# Minibinder mutations against a Slackia restriction endonuclease

The starting design is an 83-residue minibinder that sits against a restriction endonuclease from Slackia, mainly through its third and fourth helices. All structures and binding outcomes here come from computation, not measurement.

Target sequence, possibly a single domain: MNDISIIAQGDGILGALSNGDERAPSVGMPFPTTIVLHEDIVVAGTTHIADLDRILENVEFPVQASFVRDPDNLHDKWAIKVMLGDRRIGFVPCDVNEVLARLMDGGKMITATVFEKEQLGRWTKLHMEVKLVD

Starting binder: MSEEEREYERRFANMSEEEFLAYARREFRAWRRRNGIEADMQEFYQELDRMVQAYRRVHPGAGKAFEQQAFEMIDELDEAERQ

Co-folded model of the target and the binder:
């Protein structure tokens, strides 16, 4: 039975089973628990990134992306920029961003993996998985 | 599956690919009239994607080439309207 801390990857359900025990694996101080918040959502606003093709030119998928809060956005106070390094590739979709924004504003770490790119005519459709690291 | 997706599947079940493309063109023109030339094309692309995926679920023979055709058609219409 493997219900101890060996199940700490993105299953969407808390898999970390730690206590004060110092035994390996991960005893005493648990490794971070990841909770999958969204398995597949599409990065919004890629149509507004003029150099997106250049940003993505040598990127191999899957690739880690980061989120940066944009609370002063004139159109959406819950806005979250999706960043690849120091380049913005879009936003978190507004229909799901409030919960994520509130978690980030509360100090939680949210990670994203862009795992697929589809080119549909002029539209670059980027698929990402979003996880909470708790 | 959302009620919107189920509605699309019912609507598309008896459409040929040509009929679907004509429907999508009409939807784009209506969307453009409602939202104007400045509206973010990603909003329509996402709706088009939902329509295309619903069509493909009820017509498994509609593959990637059909999907590209739908998006390229909308791109051509958008370009024509901007010139």
């Amino acid at each position: 039975m493997n219900d101890i801390s060996i199940i700490a990857q993105g299953d969407g359900i808390l898999g970390a089973l730690s206590n004060g025990d110092e035994r390996a694996p991960s005893v005493g101080m648990p490794f971070p628990t990841t909770i999958v918040l969204h398995e597949d959502i599409v990065v919004a606003g890629t149509t507004h990134i003029a150099d997106l093709d250049r940003i993505l030119e040598n990127v191999e998928f899957p690739v880690q992306a980061s989120f940066v809060r944009d609370p002063d956005n004139l159109h959406d106070k819950w806005a979250i920029k999706v960043m690849l390094g120091d380049r913005r590739i879009g936003f978190v979709p507004c229909d799901v961003n409030e919960v994520l924004a509130r978690l980030m504003d509360g100090g939680k770490m949210i990670t994203a993996t862009v795992f697929e790119k589809e080119q549909l005519g002029r539209w670059t459709k980027l698929h990402m998985e979003v996880k909470l690291v708790d | 599956m959302s009620e919107e997706e189920r509605e699309y599947e019912r609507r598309f079940a008896n459409m040929s690919e040509e009929e679907f493309l004509a429907y999508a063109r009409r939807e784009f023109r209506a969307w453009r009239r409602r939202n104007g030339i400045e509206a973010d094309m990603q909003e329509f692309y996402q709706e088009l994607d939902r329509m295309v995926q619903a069509y493909r679920r009820v017509h498994p023979g509609a593959g990637k080439a059909f999907e590209q055709q739908a998006f390229e058609m909308i791109d051509e219409l958008d370009e024509a309207e901007r010139q």

The site spans target residues V42 to H48 and E118 to K125. Binder D40, in a loop, and Q42, in helix 3, hydrogen-bond to the first stretch. Binder Y45, Q46, D49 and F71 gather around target W123, while D75, D78 and E79 in helix 4 form salt bridges with target R122. Each step mutates the binder and is compared with the parent, the best design so far.

## Step 1: E67P+F71L+D78E

The E67P+F71L+D78E variant is expected to bind far more weakly than the parent. Binder E67 and F71 originally lie against target L120, F71 also meets W123, and D78 pairs with R122. The variant cannot be placed reliably. Proline may disrupt helix 4, but its effect is not isolated.

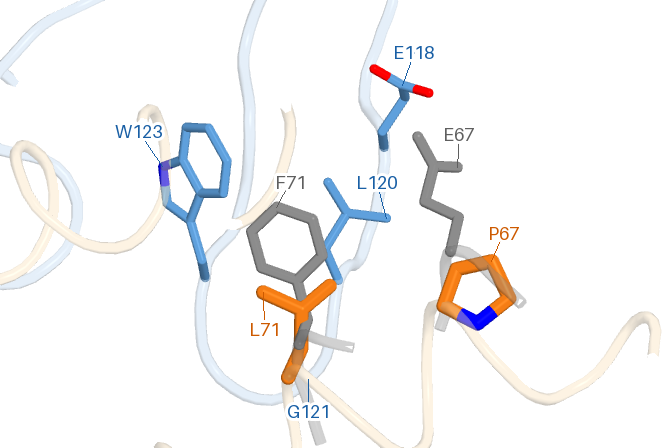
F71L and E67P near target E118, L120, G121 and W123, with old side chains gray, new ones orange and target residues blue. Throughout, dashed lines are the polar contacts of just the one model drawn; the text goes by what most predictions agree on, which may be fewer bonds.

## Step 2: F71L

With F71L alone, the complex is predicted to weaken greatly. Leucine keeps the contact with target L120 but loses W123. Binder Q46 also leaves W123, and Q68 loses its hydrogen bonds to the target backbone. The aromatic ring probably spans a gap that leucine cannot, steadying nearby contacts.

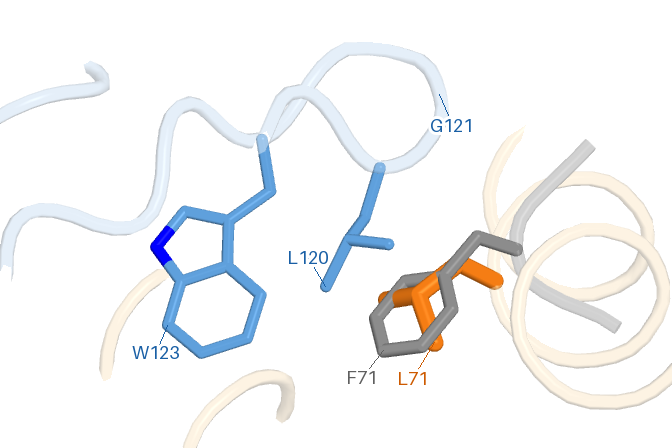
F71L with target L120, G121 and W123.

## Step 3: Q42T

For Q42T, we'd expect much weaker binding than the parent's. The helix 3 glutamine hydrogen-bonds to the backbone of target V43, G45 and T46 and touches W123. Threonine keeps the G45 bond and A44 contact and adds a bond to T47, but loses the rest. It seems too short to serve the whole loop.

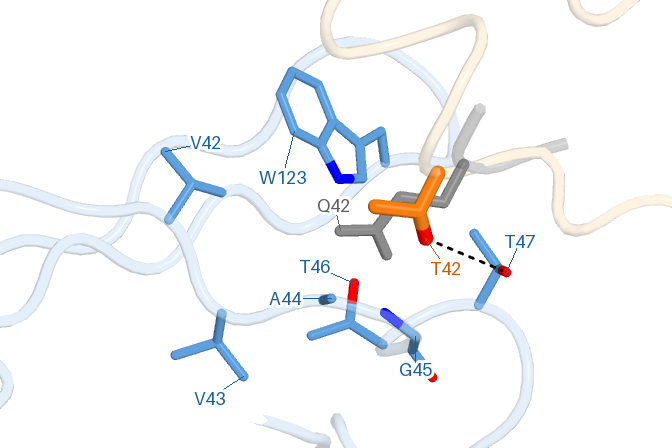
Q42T with target V42 to T47 and W123.

## Step 4: Q42A+E67D+E72K

Q42A+E67D+E72K lowers predicted affinity. Alanine cannot make the glutamine's side-chain hydrogen bonds and retains only contact with target T47. Binder D67 now just grazes target L120, and position 72 stays marginal to target G121. The lost bonds are a plausible cause, though the contacts do not explain why the drop is smaller than for Q42T.

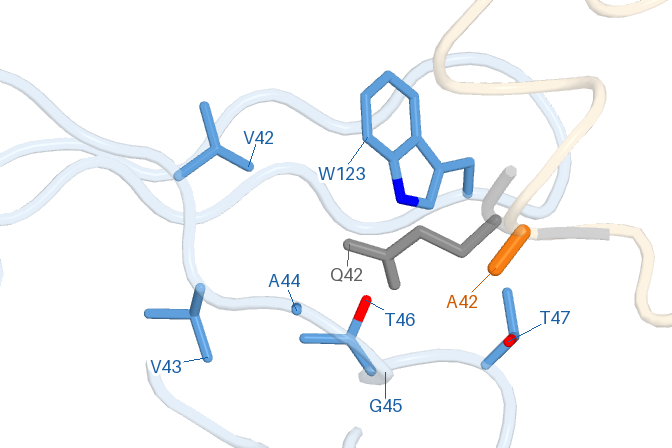
Q42A with target V42 to T47 and W123.

## Step 5: D40N+F71L+D78S

D40N+F71L+D78S is predicted to bind far less well than the parent. It removes the charges from binder D40, which bonds to target T47 and H48, and D78, which pairs with target R122. No dependable placement emerges. F71L is damaging alone, so this says little about either aspartate.

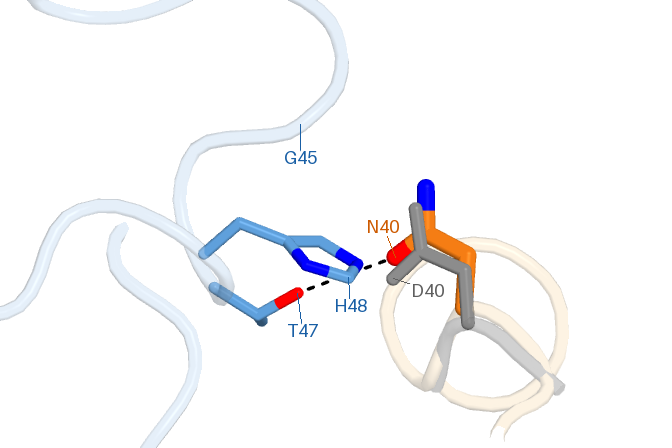
D40N with target G45, T47 and H48.

## Step 6: D40E+Y45A+Q68V

Owing to D40E+Y45A+Q68V, the modelled complex weakens sharply. Binder E40 loses target T47 and H48, and A45 keeps W123 but not T47. V68, unable to hydrogen-bond through its side chain, loses the target's Q119 to G121 stretch. Binder Q42 also sheds bonds to the target backbone, so the damage is widespread and has no single clear source.

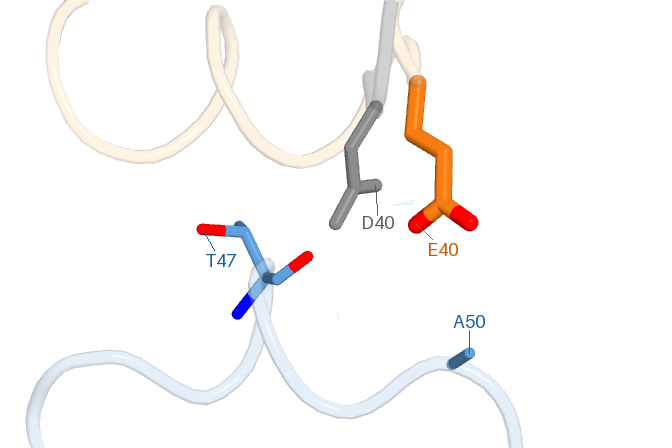
D40E with target T47 and A50, the old binder laid onto the new pose.

## Step 7: D49K

For D49K, we'd expect binding on par with the parent's. The helix 3 aspartate touches target W123 and pairs with K125. Lysine instead touches target L120 and pairs with E118, which binder K64 lets go. With target charges of both signs nearby, the new salt bridge may largely offset the losses.

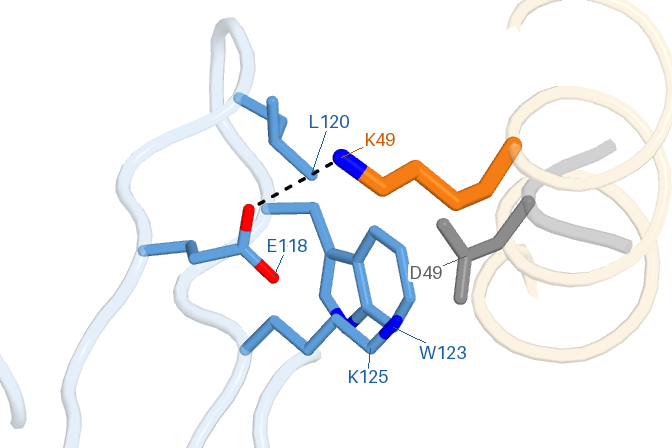
D49K with target E118, L120, W123 and K125.

## Step 8: D75M

With D75M, predicted affinity falls steeply. The aspartate holds target R122 by both a salt bridge and a backbone hydrogen bond. Methionine lies against target G121, R122 and W123 but makes neither polar interaction, and binder D78 loses its bridge too. Added nonpolar contact apparently cannot replace this carboxylate.

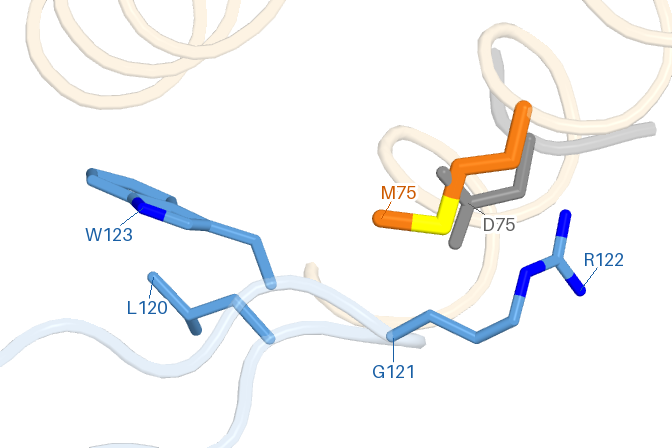
D75M with target L120, G121, R122 and W123.

## Step 9: Q42T+D49Y+D78E

The Q42T+D49Y+D78E variant is expected to bind much more weakly than the parent. Binder T42 keeps only the bond to the backbone of target G45. Y49 trades target W123 and K125 for L120, while E78 preserves the bridge to R122. Given step 3, Q42T could account for the decline.

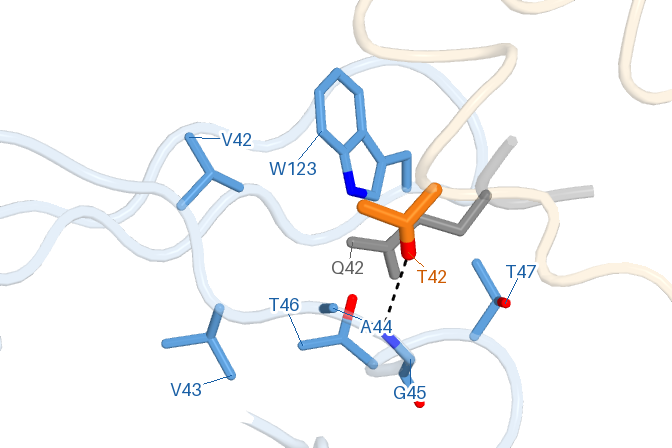
Q42T with target V42 to T47 and W123.

## Step 10: E67A

After E67A, the complex is predicted to hold about as well as before. The glutamate touches target L120 but sits near the like-charged E118. Alanine gives up both, and binder K64 loses its bridge to E118. Relief from repulsion may balance the lost contacts.

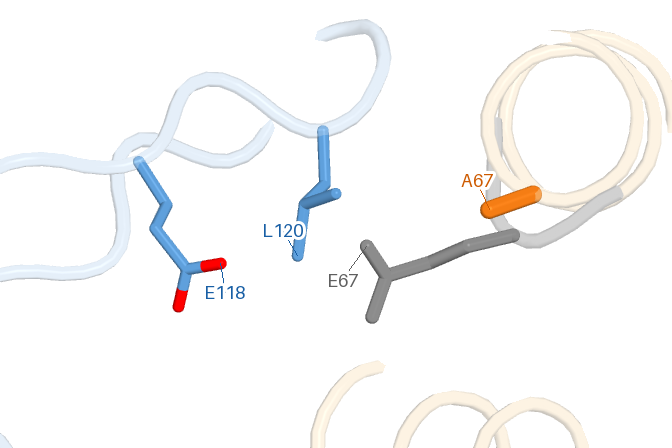
E67A with target E118 and L120.

## Step 11: Y45L

For Y45L, we'd expect binding similar to the parent's. The helix 3 tyrosine rests against target T47 and W123, whereas leucine meets only W123. Binder K64 and E67 also disengage from target E118. A sizeable hydrophobic side chain seems sufficient here.

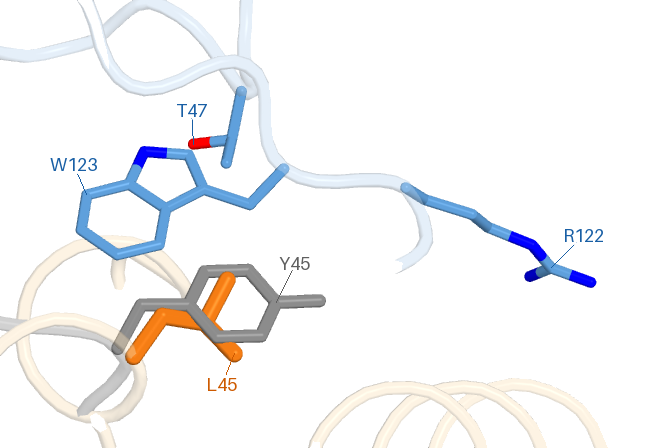
Y45L with target T47, R122 and W123.

## Step 12: Q42E+Q53K+Q68K

Q42E+Q53K+Q68K improves predicted affinity, and the variant becomes the parent. Binder E42 accepts hydrogen bonds from the backbone of target G45, T46 and T47 and from the T47 side chain, giving up V43, A44 and W123. A carboxylate suits backbone NH groups at the start of a helix, which target T46 begins.

Binder position 53, previously free, now puts a positive charge near target K125, and K68 loses the glutamine's bonds to the target backbone. Binder D40 loses its bond to target T47, and Q46 leaves W123. E42 is the likeliest source of the gain, but no variant isolates it.

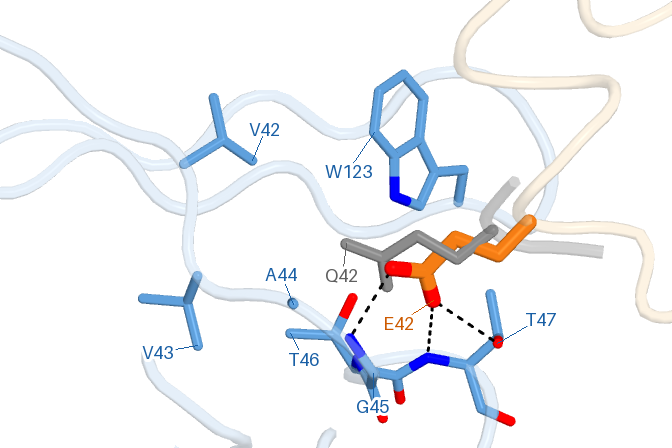
Q42E with target V42 to T47 and W123.

## Step 13: Y45R

The Y45R variant is predicted to bind more weakly than the new parent, where the tyrosine also hydrogen-bonds to target R122. Arginine keeps only the W123 contact, and binder D75 and D78 lose their bridges to R122. Since leucine was tolerated earlier, the likely problem is a positive charge competing for those aspartates or repelling R122.

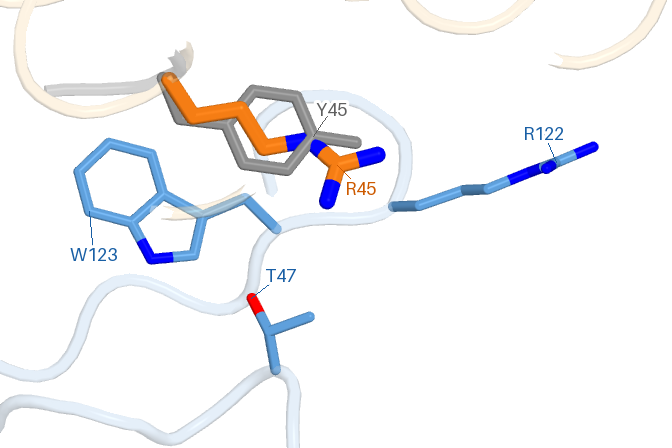
Y45R with target T47, R122 and W123.

## Step 14: E79M

With E79M, the modelled complex stays about as stable. In this parent, binder E79 only brushes target R122, and methionine does the same. The position appears too peripheral for its charge to matter much.

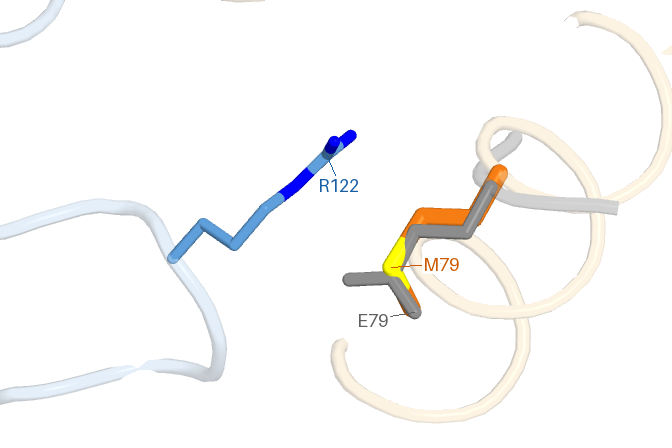
E79M with target R122.

## Step 15: E67M+F71Y+D78Q

For E67M+F71Y+D78Q, we'd expect weaker binding than the parent's. Binder Y71 still lies against target L120 and W123, but M67 and Q78 make no lasting contact. Target R122 loses its bridges to binder positions 75 and 78 and its bond to Y45, and binder K64 releases target E118. The looser hold on R122 may explain the result, though no single mutation can be blamed.

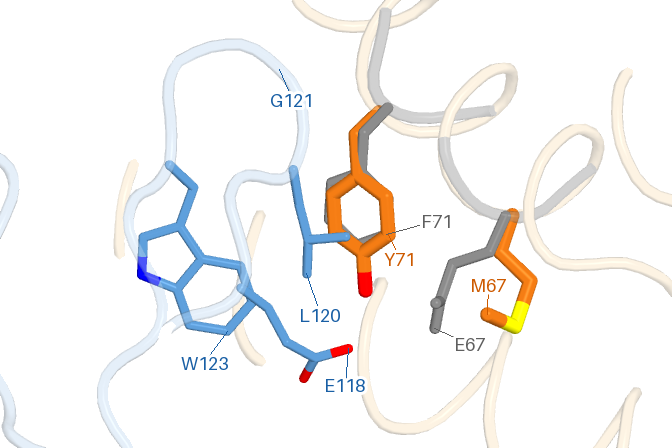
F71Y and E67M with target E118, L120, G121 and W123.

## Step 16: Q46F

Q46F raises predicted affinity and is carried forward into the next parent. The helix 3 glutamine has no stable target contact at this stage. Phenylalanine settles against target V42, A44 and W123, and binder D49 gains contact with target K125. The ring probably fills a hydrophobic patch that links the two stretches of the site.

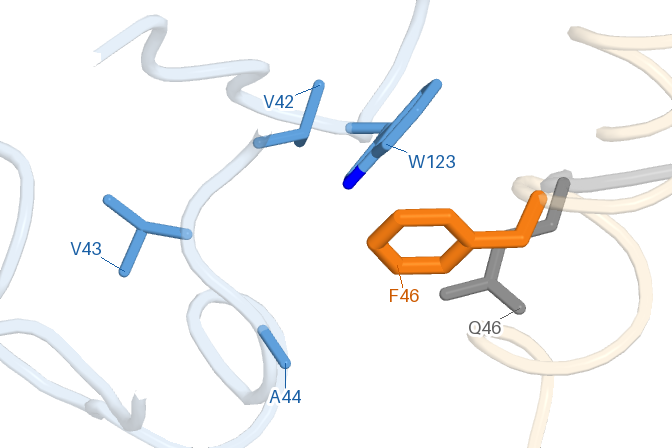
Q46F with target V42, V43, A44 and W123.

## Step 17: Y45D+K68H+F71A

Y45D+K68H+F71A is expected to bind far more weakly than the parent. Binder Y45 and F71 both flank target W123, while K68 only skims Q119 and L120. The variant's position is too uncertain to assign new contacts. Removing both rings probably strips much of the hydrophobic core from the interface.

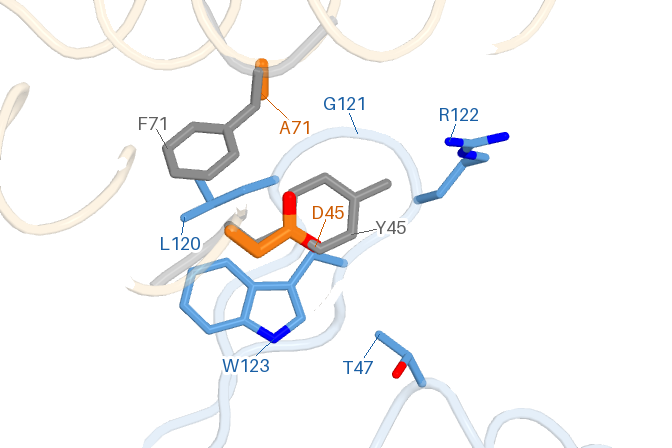
Y45D and F71A with target T47, L120, G121, R122 and W123, the variant laid onto the earlier design's pose.

## Step 18: E42R

Owing to E42R, the complex is predicted to weaken markedly. The glutamate's hydrogen bonds vanish, leaving arginine in faint contact with target G45 and T47. Binder F46 loses target A44 and D49 loosens against K125, although D40 regains close contact with target H48. Arginine is a bulky, positive donor where the target seems to need an acceptor.

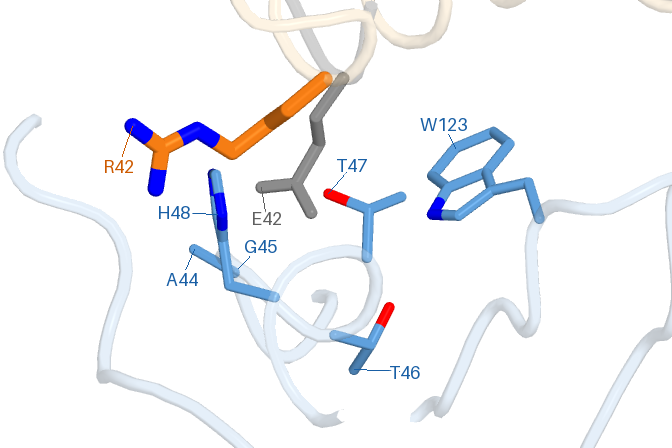
E42R with target A44 to H48 and W123.

## Final design

The best design carries Q42E+Q46F+Q53K+Q68K, from steps 12 and 16. It is predicted to bind better than the starting design, and its interface is modelled with confidence.

Final binder: MSEEEREYERRFANMSEEEFLAYARREFRAWRRRNGIEADMEEFYFELDRMVKAYRRVHPGAGKAFEKQAFEMIDELDEAERQ

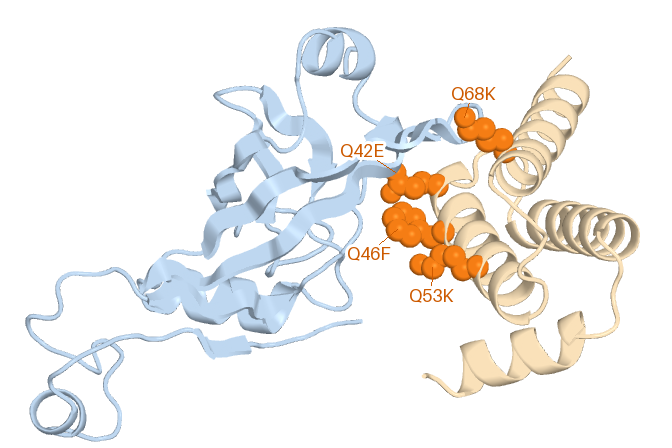
The whole final complex, with the target pale blue, the binder pale orange and side chains that differ from the start as orange spheres.

## What the target wants

The predictions favor a hydrophobic cluster around target W123, flanked by polar anchors. In the cluster, they favor phenylalanine at binder 71 to span target L120 and W123, and at binder 46 to cover target V42, A44 and W123. Binder 45 takes tyrosine or, in the starting design, leucine.

One anchor is binder 42, where glutamate or glutamine has the reach to hydrogen-bond with the target backbone around G45 and T46. The other is binder D75, which holds target R122 with support from D78. Binder 49, 67 and 79 look more tolerant, each accepting a very different side chain with little predicted change.

The predictions argue against a short or positive side chain at binder 42, arginine at 45, shrinking the ring at 71, and trading the carboxylate at 75 for a nonpolar group.